The target is the J domain of the chaperone DnaJ from Orientia tsutsugamushi, a type of small helical domain that stimulates ATP hydrolysis by Hsp70.

Target sequence: DYYQVLGVSRTASQEEIKRAYRKLVLKYHPDHNPGDKNAEQKIKNINEAYDILKDEKKRSAYDQLG

The starting binder is a 121-residue nanobody: EVQLVESGGGLVQAGGFLRLSCELRGSFSRTGTMAWFRQAPGKEREFVAGMNYRTHYAEFVKGRFTISRDNAKSTVYLQMSSLKPEDTAIYFCARILSPYLEDAEDFAGYWGRGTQVTVSS

Predicted complex (target, then binder):
């Protein structure tokens, strides 16, 4: 669940989604976590979730599958 | 433990050219997103150019600047030509912690100290 990955409500605004993503990417980025394979996986998951949820059309499509 | 070091700034006549360098020191991943910003006195810092595996430029650049990367030297360049007095600013390189260059400044994790570019008329 992409909302759970970003730690936001399914009703979160685009601004809330962006803020949540920013906090997570700053925390888990490989520049701050060199060699940390858990952080690498979290960044992949975080970027995947944001790519879908940041785009209103992709978000709407994702929500319909739900 | 990590550092961005700009160089190559200076005084140049209008119509001239400069090449700025940004050396990535430390444990940066070699393929991460990099961008150049500038700040003129009394103005807000503004995006100039950025790259991940594609390049992006602010509209005011209009083909005058080219961003490039030499991964073997861990260095990002900004080649500036046809310089105008309004290009006078401190130029900063930044490491962007998102693969997305829209709103790049919001995702900047590291900044250089800047290098001054002064274009005389």

Numbering is sequential along each chain, rather than following an antibody scheme. The site on the target runs from a helical face bearing Lys18, Tyr21, Arg22, Val25 and Leu26 into the His29–Pro30–Asp31–His32 segment, and includes a second helical stretch with Asn47, Tyr50, Asp51 and Lys54. The nanobody meets it mostly through CDR3, with CDR1 reaching Asp31. All structures and binding effects here are computed, and would need confirming by experiment.

## Variant 1: positions 100, 106 and 109

Tyr100→Ile/Asp106→Glu/Gly109→Val, all in CDR3, is predicted to weaken binding, so the starting design remains the parent sequence. In the parent, Tyr100 lies against the target's Tyr50, Asp51 and Lys54, Asp106 pairs with its Lys18, and Gly109 grazes its Leu26. The variant cannot be placed reliably. Losing the broad aromatic ring may matter, but the three effects cannot be separated.

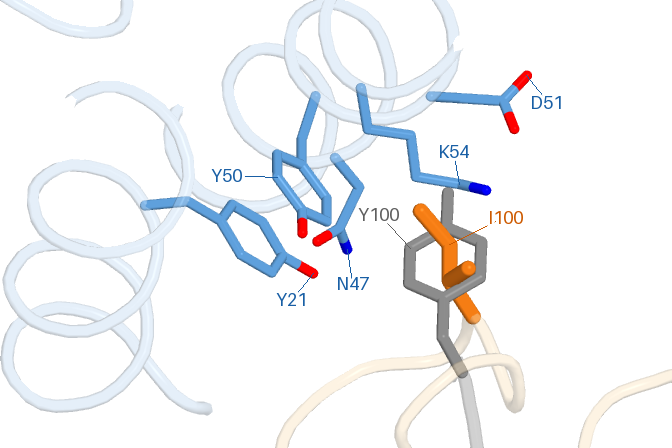
Tyr100→Ile beside target Tyr21, Asn47, Tyr50, Asp51 and Lys54, with the old side chain gray, the new one orange and target residues blue. Only one of the repeated predictions is pictured each time, with dashes for its possible hydrogen bonds; the discussion ignores those that don't recur across predictions.

## Variant 2: positions 95, 99 and 110

With Arg95→Lys/Pro99→Thr/Tyr110→Leu, the modelled interaction gets weaker, and the edits are dropped. These CDR3 residues supply a salt bridge to target Asp31, packing against Asn47 and a hydrogen bond to His32, respectively. No dependable pose emerges for the variant. Lysine keeps the charge but lacks arginine's forked hydrogen-bonding group, threonine loosens the backbone, and leucine has no hydroxyl; any could contribute.

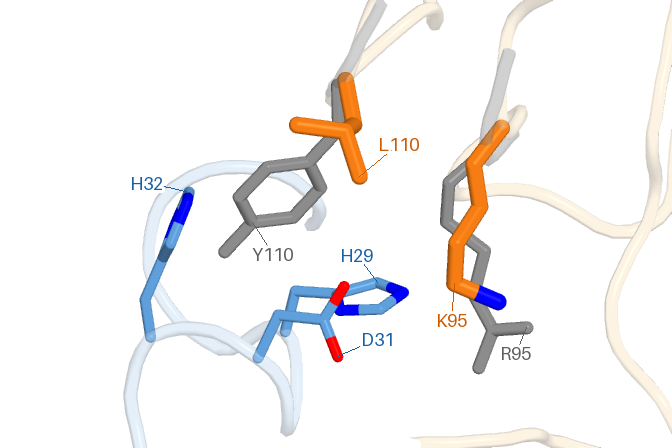
Tyr110→Leu and Arg95→Lys near target His29, Asp31 and His32.

## Variant 3: position 97

Leu97→Tyr in CDR3 is predicted to improve binding and enters the parent sequence. Leucine contacts the target's Leu26 and His29. Tyrosine keeps both, extends to Asp31 and His32, and hydrogen-bonds to each. A ring with a polar tip seems well matched to a patch that is greasy at one end and polar at the other. Elsewhere, binder Ser29 gains contacts with target Pro30 and Asp31, and binder Tyr100 with Tyr21, while binder Tyr110 stops resting against His32.

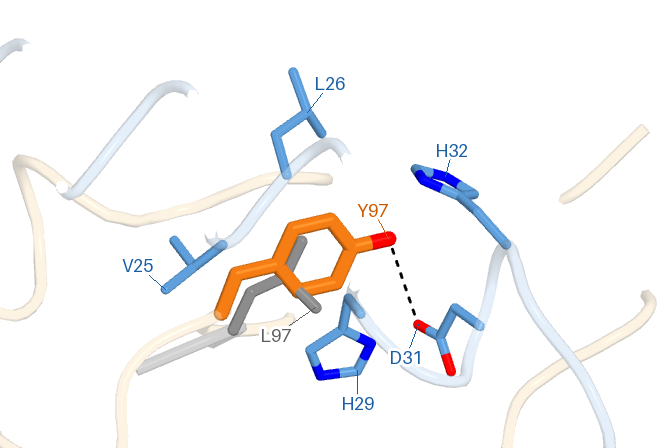
Leu97→Tyr with target Val25, Leu26, His29, Asp31 and His32.

## Variant 4: position 106

Asp106→Glu leaves predicted binding about the same and is not adopted here. Either acid forms a salt bridge with target Lys18 and a backbone hydrogen bond to Arg22, although the binder's Asp103 loses its packing against Lys18. The flexible lysine can probably accommodate the extra methylene.

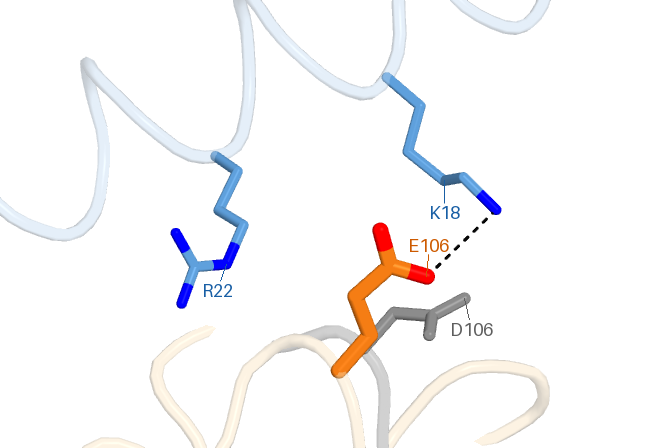
Asp106→Glu alongside target Lys18 and Arg22.

## Variant 5: position 107

Phe107→Tyr in CDR3 is predicted to be severely damaging, and phenylalanine stays. Its ring sits among the target's Lys18, Tyr21, Arg22 and Tyr50, whereas the tyrosine variant has no trustworthy placement. Since only a hydroxyl is added, I infer that this pocket lacks either room or a hydrogen-bonding partner for it.

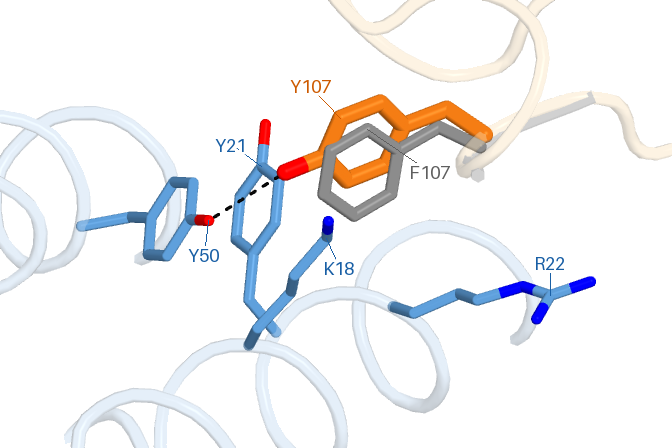
Phe107→Tyr among target Lys18, Tyr21, Arg22 and Tyr50.

## Variant 6: position 30

Arg30→Ser in the binder's CDR1 is predicted to be tolerated, without a gain, so the parent sequence stands. Neither side chain makes lasting contact with the target, which fits the lack of effect.

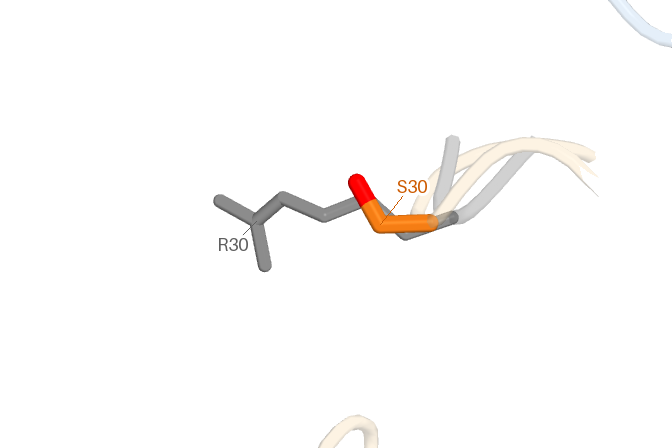
Arg30→Ser, with no target residue close enough to be drawn.

## Variant 7: positions 29, 54 and 106

For Ser29→Pro/Arg54→Gly/Asp106→Glu, predicted binding is stronger, and all three edits are carried forward. In CDR1, proline gives up serine's hydrogen bonds to target Asp31 and only brushes that residue, while binder Arg95 gains packing against it. Binder position 54, in CDR2, has no persistent contact before or after. Glu106 preserves the links to target Lys18 and Arg22.

The contacts do not explain the gain well. Glu106 was neutral alone, so a stiffer CDR1 or less positive charge near a basic target face may help, but neither idea is tested separately.

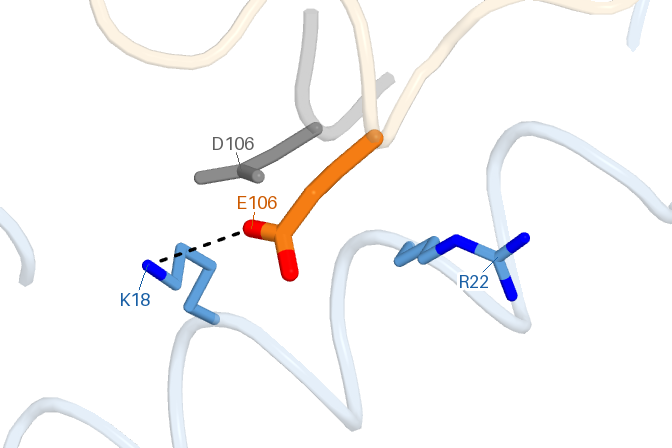
Asp106→Glu next to target Lys18 and Arg22.

## Variant 8: positions 97, 106 and 110

Tyr97→Pro/Glu106→Arg/Tyr110→Thr is predicted to impair binding greatly and is discarded. The complex no longer models with confidence. Proline cannot reproduce Tyr97's reach from target Val25 to His32, and arginine puts a positive charge where an acid paired with target Lys18. Both are plausible causes; binder Tyr110 has only marginal contacts to lose.

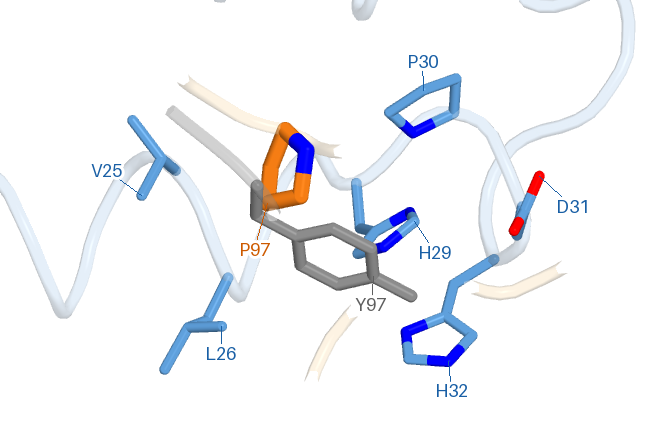
Tyr97→Pro facing target Val25, Leu26, His29, Pro30, Asp31 and His32.

## Variant 9: position 109

With Gly109→Trp, predicted binding is weaker, so glycine is retained. Glycine scarcely reaches target Leu26, while tryptophan lies against both Leu26 and Arg22. Binder Pro29 also gains contact with Asp31, but binder Tyr97 loses its contact with Val25. The added bulk may disturb Tyr97, or the loop may need glycine's flexibility. Extra contact is not necessarily a better fit.

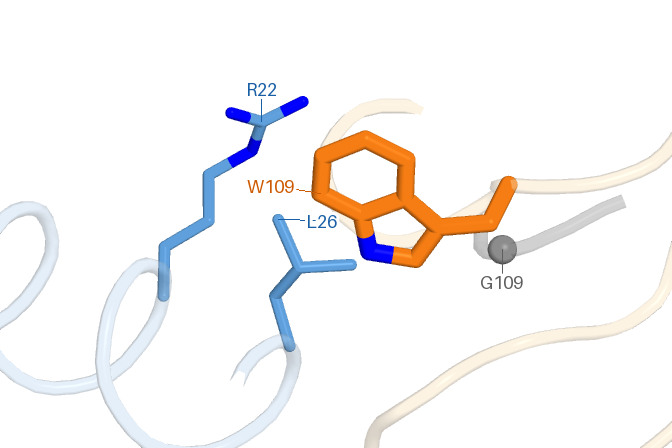
Gly109→Trp by target Arg22 and Leu26.

## Variant 10: positions 97, 100 and 102

Under Tyr97→Asn/Tyr100→Leu/Glu102→Asp, the modelled interaction gets much weaker, and the parent sequence is kept. Two CDR3 rings shrink, one spanning target Val25 to His32 and the other covering Tyr50, Asp51 and Lys54. The acid that pairs with Lys54 also shortens. Lost surface and reach are likely reasons, but without a credible pose the blame cannot be divided.

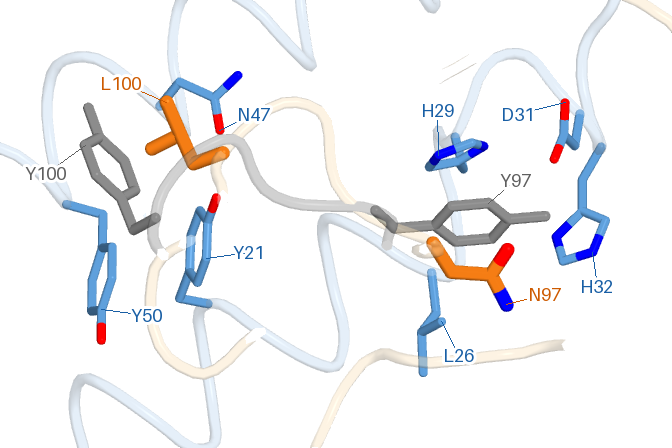
Tyr97→Asn and Tyr100→Leu with target Tyr21, Leu26, His29, Asp31, His32, Asn47 and Tyr50.

## Variant 11: position 100

Tyr100→Phe is predicted to be advantageous and joins the parent sequence. Tyrosine hydrogen-bonds to the backbone of target Asn47. Phenylalanine forfeits that bond, keeps the contacts with Tyr50, Asp51 and Lys54, and adds packing against Tyr21 and Asn47. Without the hydroxyl, the ring probably settles more snugly between the helices, and that appears to outweigh the hydrogen bond.

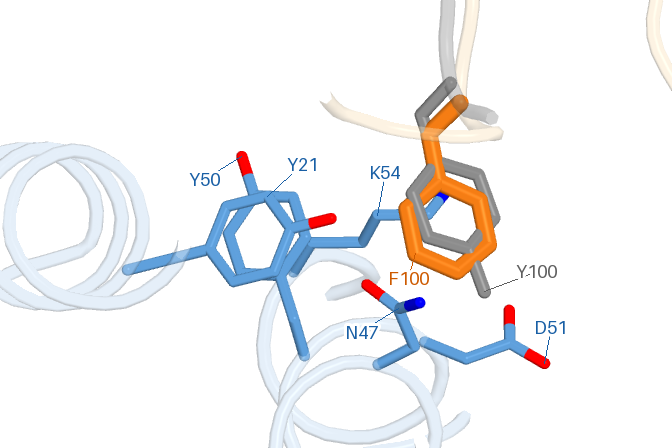
Tyr100→Phe amid target Tyr21, Asn47, Tyr50, Asp51 and Lys54.

## Variant 12: positions 97, 100 and 106

Tyr97→Leu/Phe100→Tyr/Glu106→Asp restores three starting residues and is predicted to weaken binding sharply, so it is set aside. Leu97 loses contact with target Val25 and His32, along with both hydrogen bonds. Tyr100 hydrogen-bonds to the target's Asn47 backbone and Asp51 but no longer lies against Tyr21. Asp106 keeps the glutamate's contacts. Binder Tyr110 re-engages His32, while binder Pro29 leaves Pro30. The earlier single edits point to positions 97 and 100 as the likely causes.

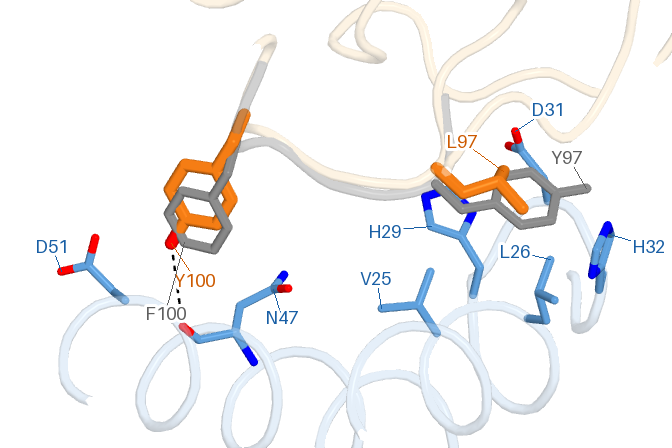
Tyr97→Leu and Phe100→Tyr with target Val25, Leu26, His29, Asp31, His32, Asn47 and Asp51.

## Variant 13: position 108

Ala108→Val in CDR3 makes no real difference to predicted binding, and alanine remains. Both residues only skim target Leu26, so the extra methyl groups apparently find little to bury against.

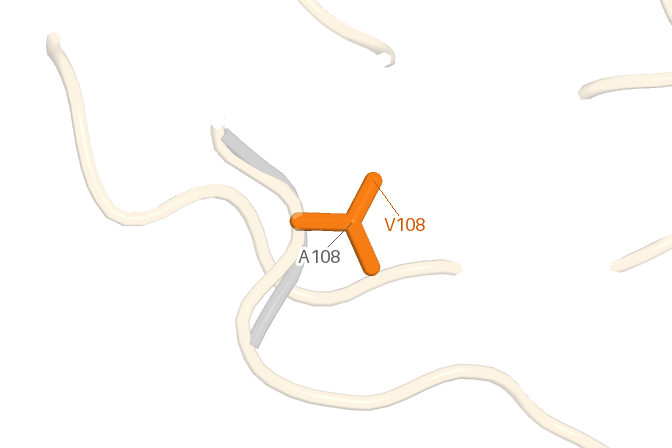
Ala108→Val, with no target residue drawn nearby.

## Variant 14: positions 95, 107 and 110

Arg95→Trp/Phe107→Tyr/Tyr110→Leu is predicted to be highly damaging and goes no further. Its placement on the target is uncertain. Tryptophan cannot replace arginine's salt bridge to target Asp31, but Phe107→Tyr was very costly by itself and could account for the result. This variant therefore says little about binder positions 95 and 110.

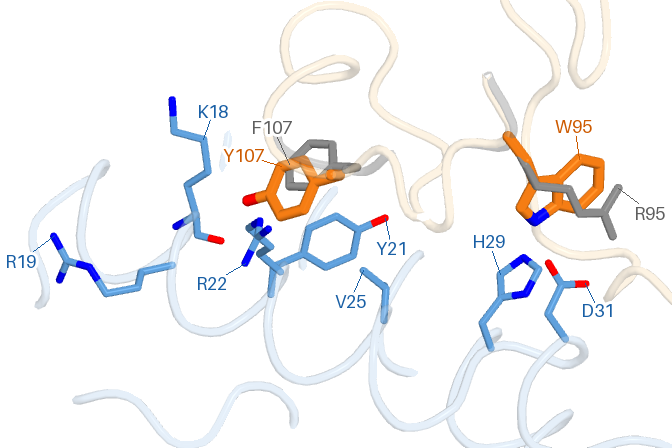
Phe107→Tyr and Arg95→Trp, laid onto the earlier design's pose, near target Lys18, Tyr21, Arg22, Val25, His29 and Asp31.

## Variant 15: position 110

After Tyr110→Gln, the modelled interaction is essentially unchanged, and the parent sequence keeps tyrosine. That ring only grazes target Asp31 and His32, and glutamine grazes Asp31 alone. With binder Tyr97 engaging His32, position 110 seems to have become peripheral.

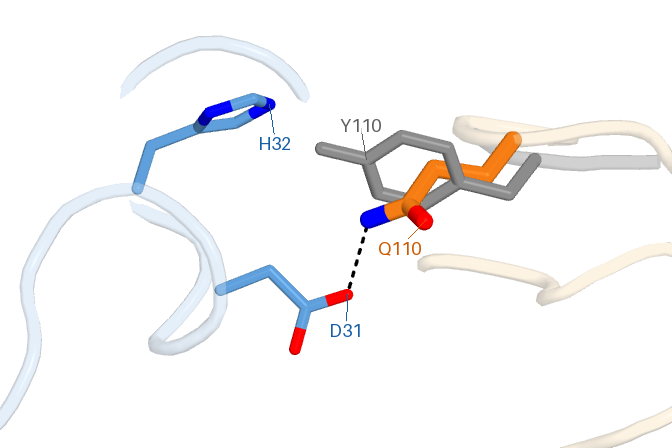
Tyr110→Gln near target Asp31 and His32.

## Variant 16: position 97

Tyr97→Leu on its own is predicted to impair binding severely, so tyrosine stays. Leucine touches only target His29 and Asp31, losing Val25, Leu26, His32 and both hydrogen bonds. Further away, binder Asp103 loses its packing against Lys18 and binder Phe107 against Tyr50. This suggests that Tyr97 helps seat the whole CDR3 loop.

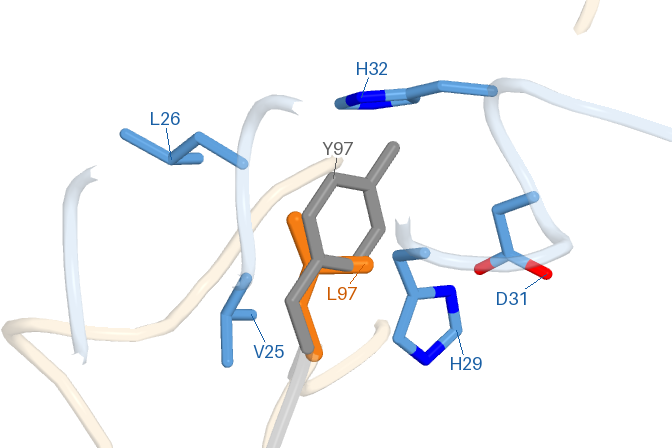
Tyr97→Leu beside target Val25, Leu26, His29, Asp31 and His32.

## Variant 17: positions 29, 95 and 100

With Pro29→Glu/Arg95→Lys/Phe100→Lys, predicted binding is far weaker, and none of the edits is kept. No reliable complex is obtained. The parent uses these positions to contact target Pro30, pair with Asp31 and fill the space by Tyr21 and Tyr50. Glutamate could repel Asp31, lysine at 95 may hold it less well, and lysine at 100 brings charge into an aromatic patch beside target Lys54. Their separate costs are unknown.

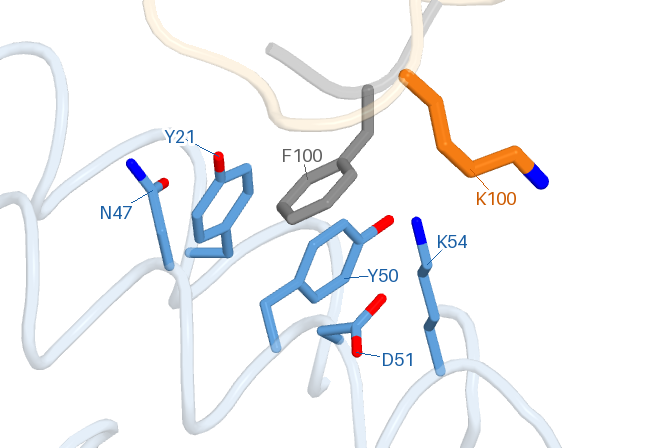
Phe100→Lys among target Tyr21, Asn47, Tyr50, Asp51 and Lys54.

## The resulting design

The best design is variant 11, which carries Ser29→Pro/Arg54→Gly/Leu97→Tyr/Tyr100→Phe/Asp106→Glu. Its predicted binding is much stronger than the starting nanobody's, and its interface is modelled with moderate confidence.

Final sequence: EVQLVESGGGLVQAGGFLRLSCELRGSFPRTGTMAWFRQAPGKEREFVAGMNYGTHYAEFVKGRFTISRDNAKSTVYLQMSSLKPEDTAIYFCARIYSPFLEDAEEFAGYWGRGTQVTVSS

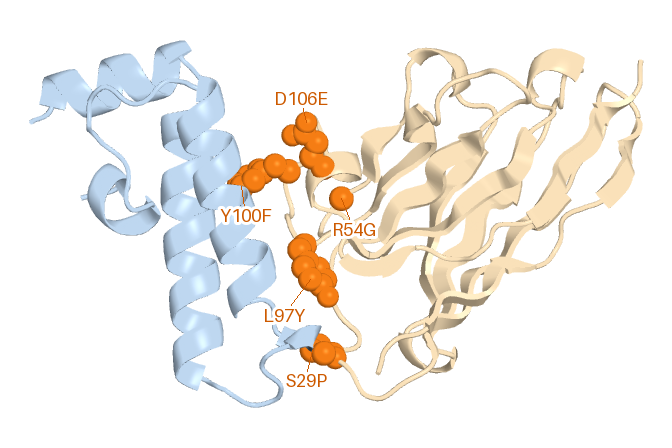
The whole final complex, with the target pale blue, the binder pale orange and side chains that differ from the start as orange spheres.

## What this target wants

The predictions favor three aromatic anchors in CDR3. Position 97 wants tyrosine, whose ring covers the target's Val25, Leu26 and His29 while the residue hydrogen-bonds to Asp31 and His32. Positions 100 and 107 prefer phenylalanine to tyrosine, on either side of target Tyr21 and Tyr50.

Complementary charges surround these rings in the models: binder Arg95 meets Asp31, Glu102 meets Lys54, and Asp103 and either acid at 106 meet Lys18. Binder Ser98 hydrogen-bonds to Tyr21, and Pro99 rests against Asn47. Keeping these is prudent, though only the acid swap at 106 was tested alone. Binder Pro29 and Gly54 arrived together, so their individual value is unresolved.

Binder positions 30, 108 and 110 tolerate the single edits tried. The predictions argue against shrinking Tyr97, adding a hydroxyl at 100 or 107, or putting a bulky residue at 109, and less directly against positive charges facing the target's lysines.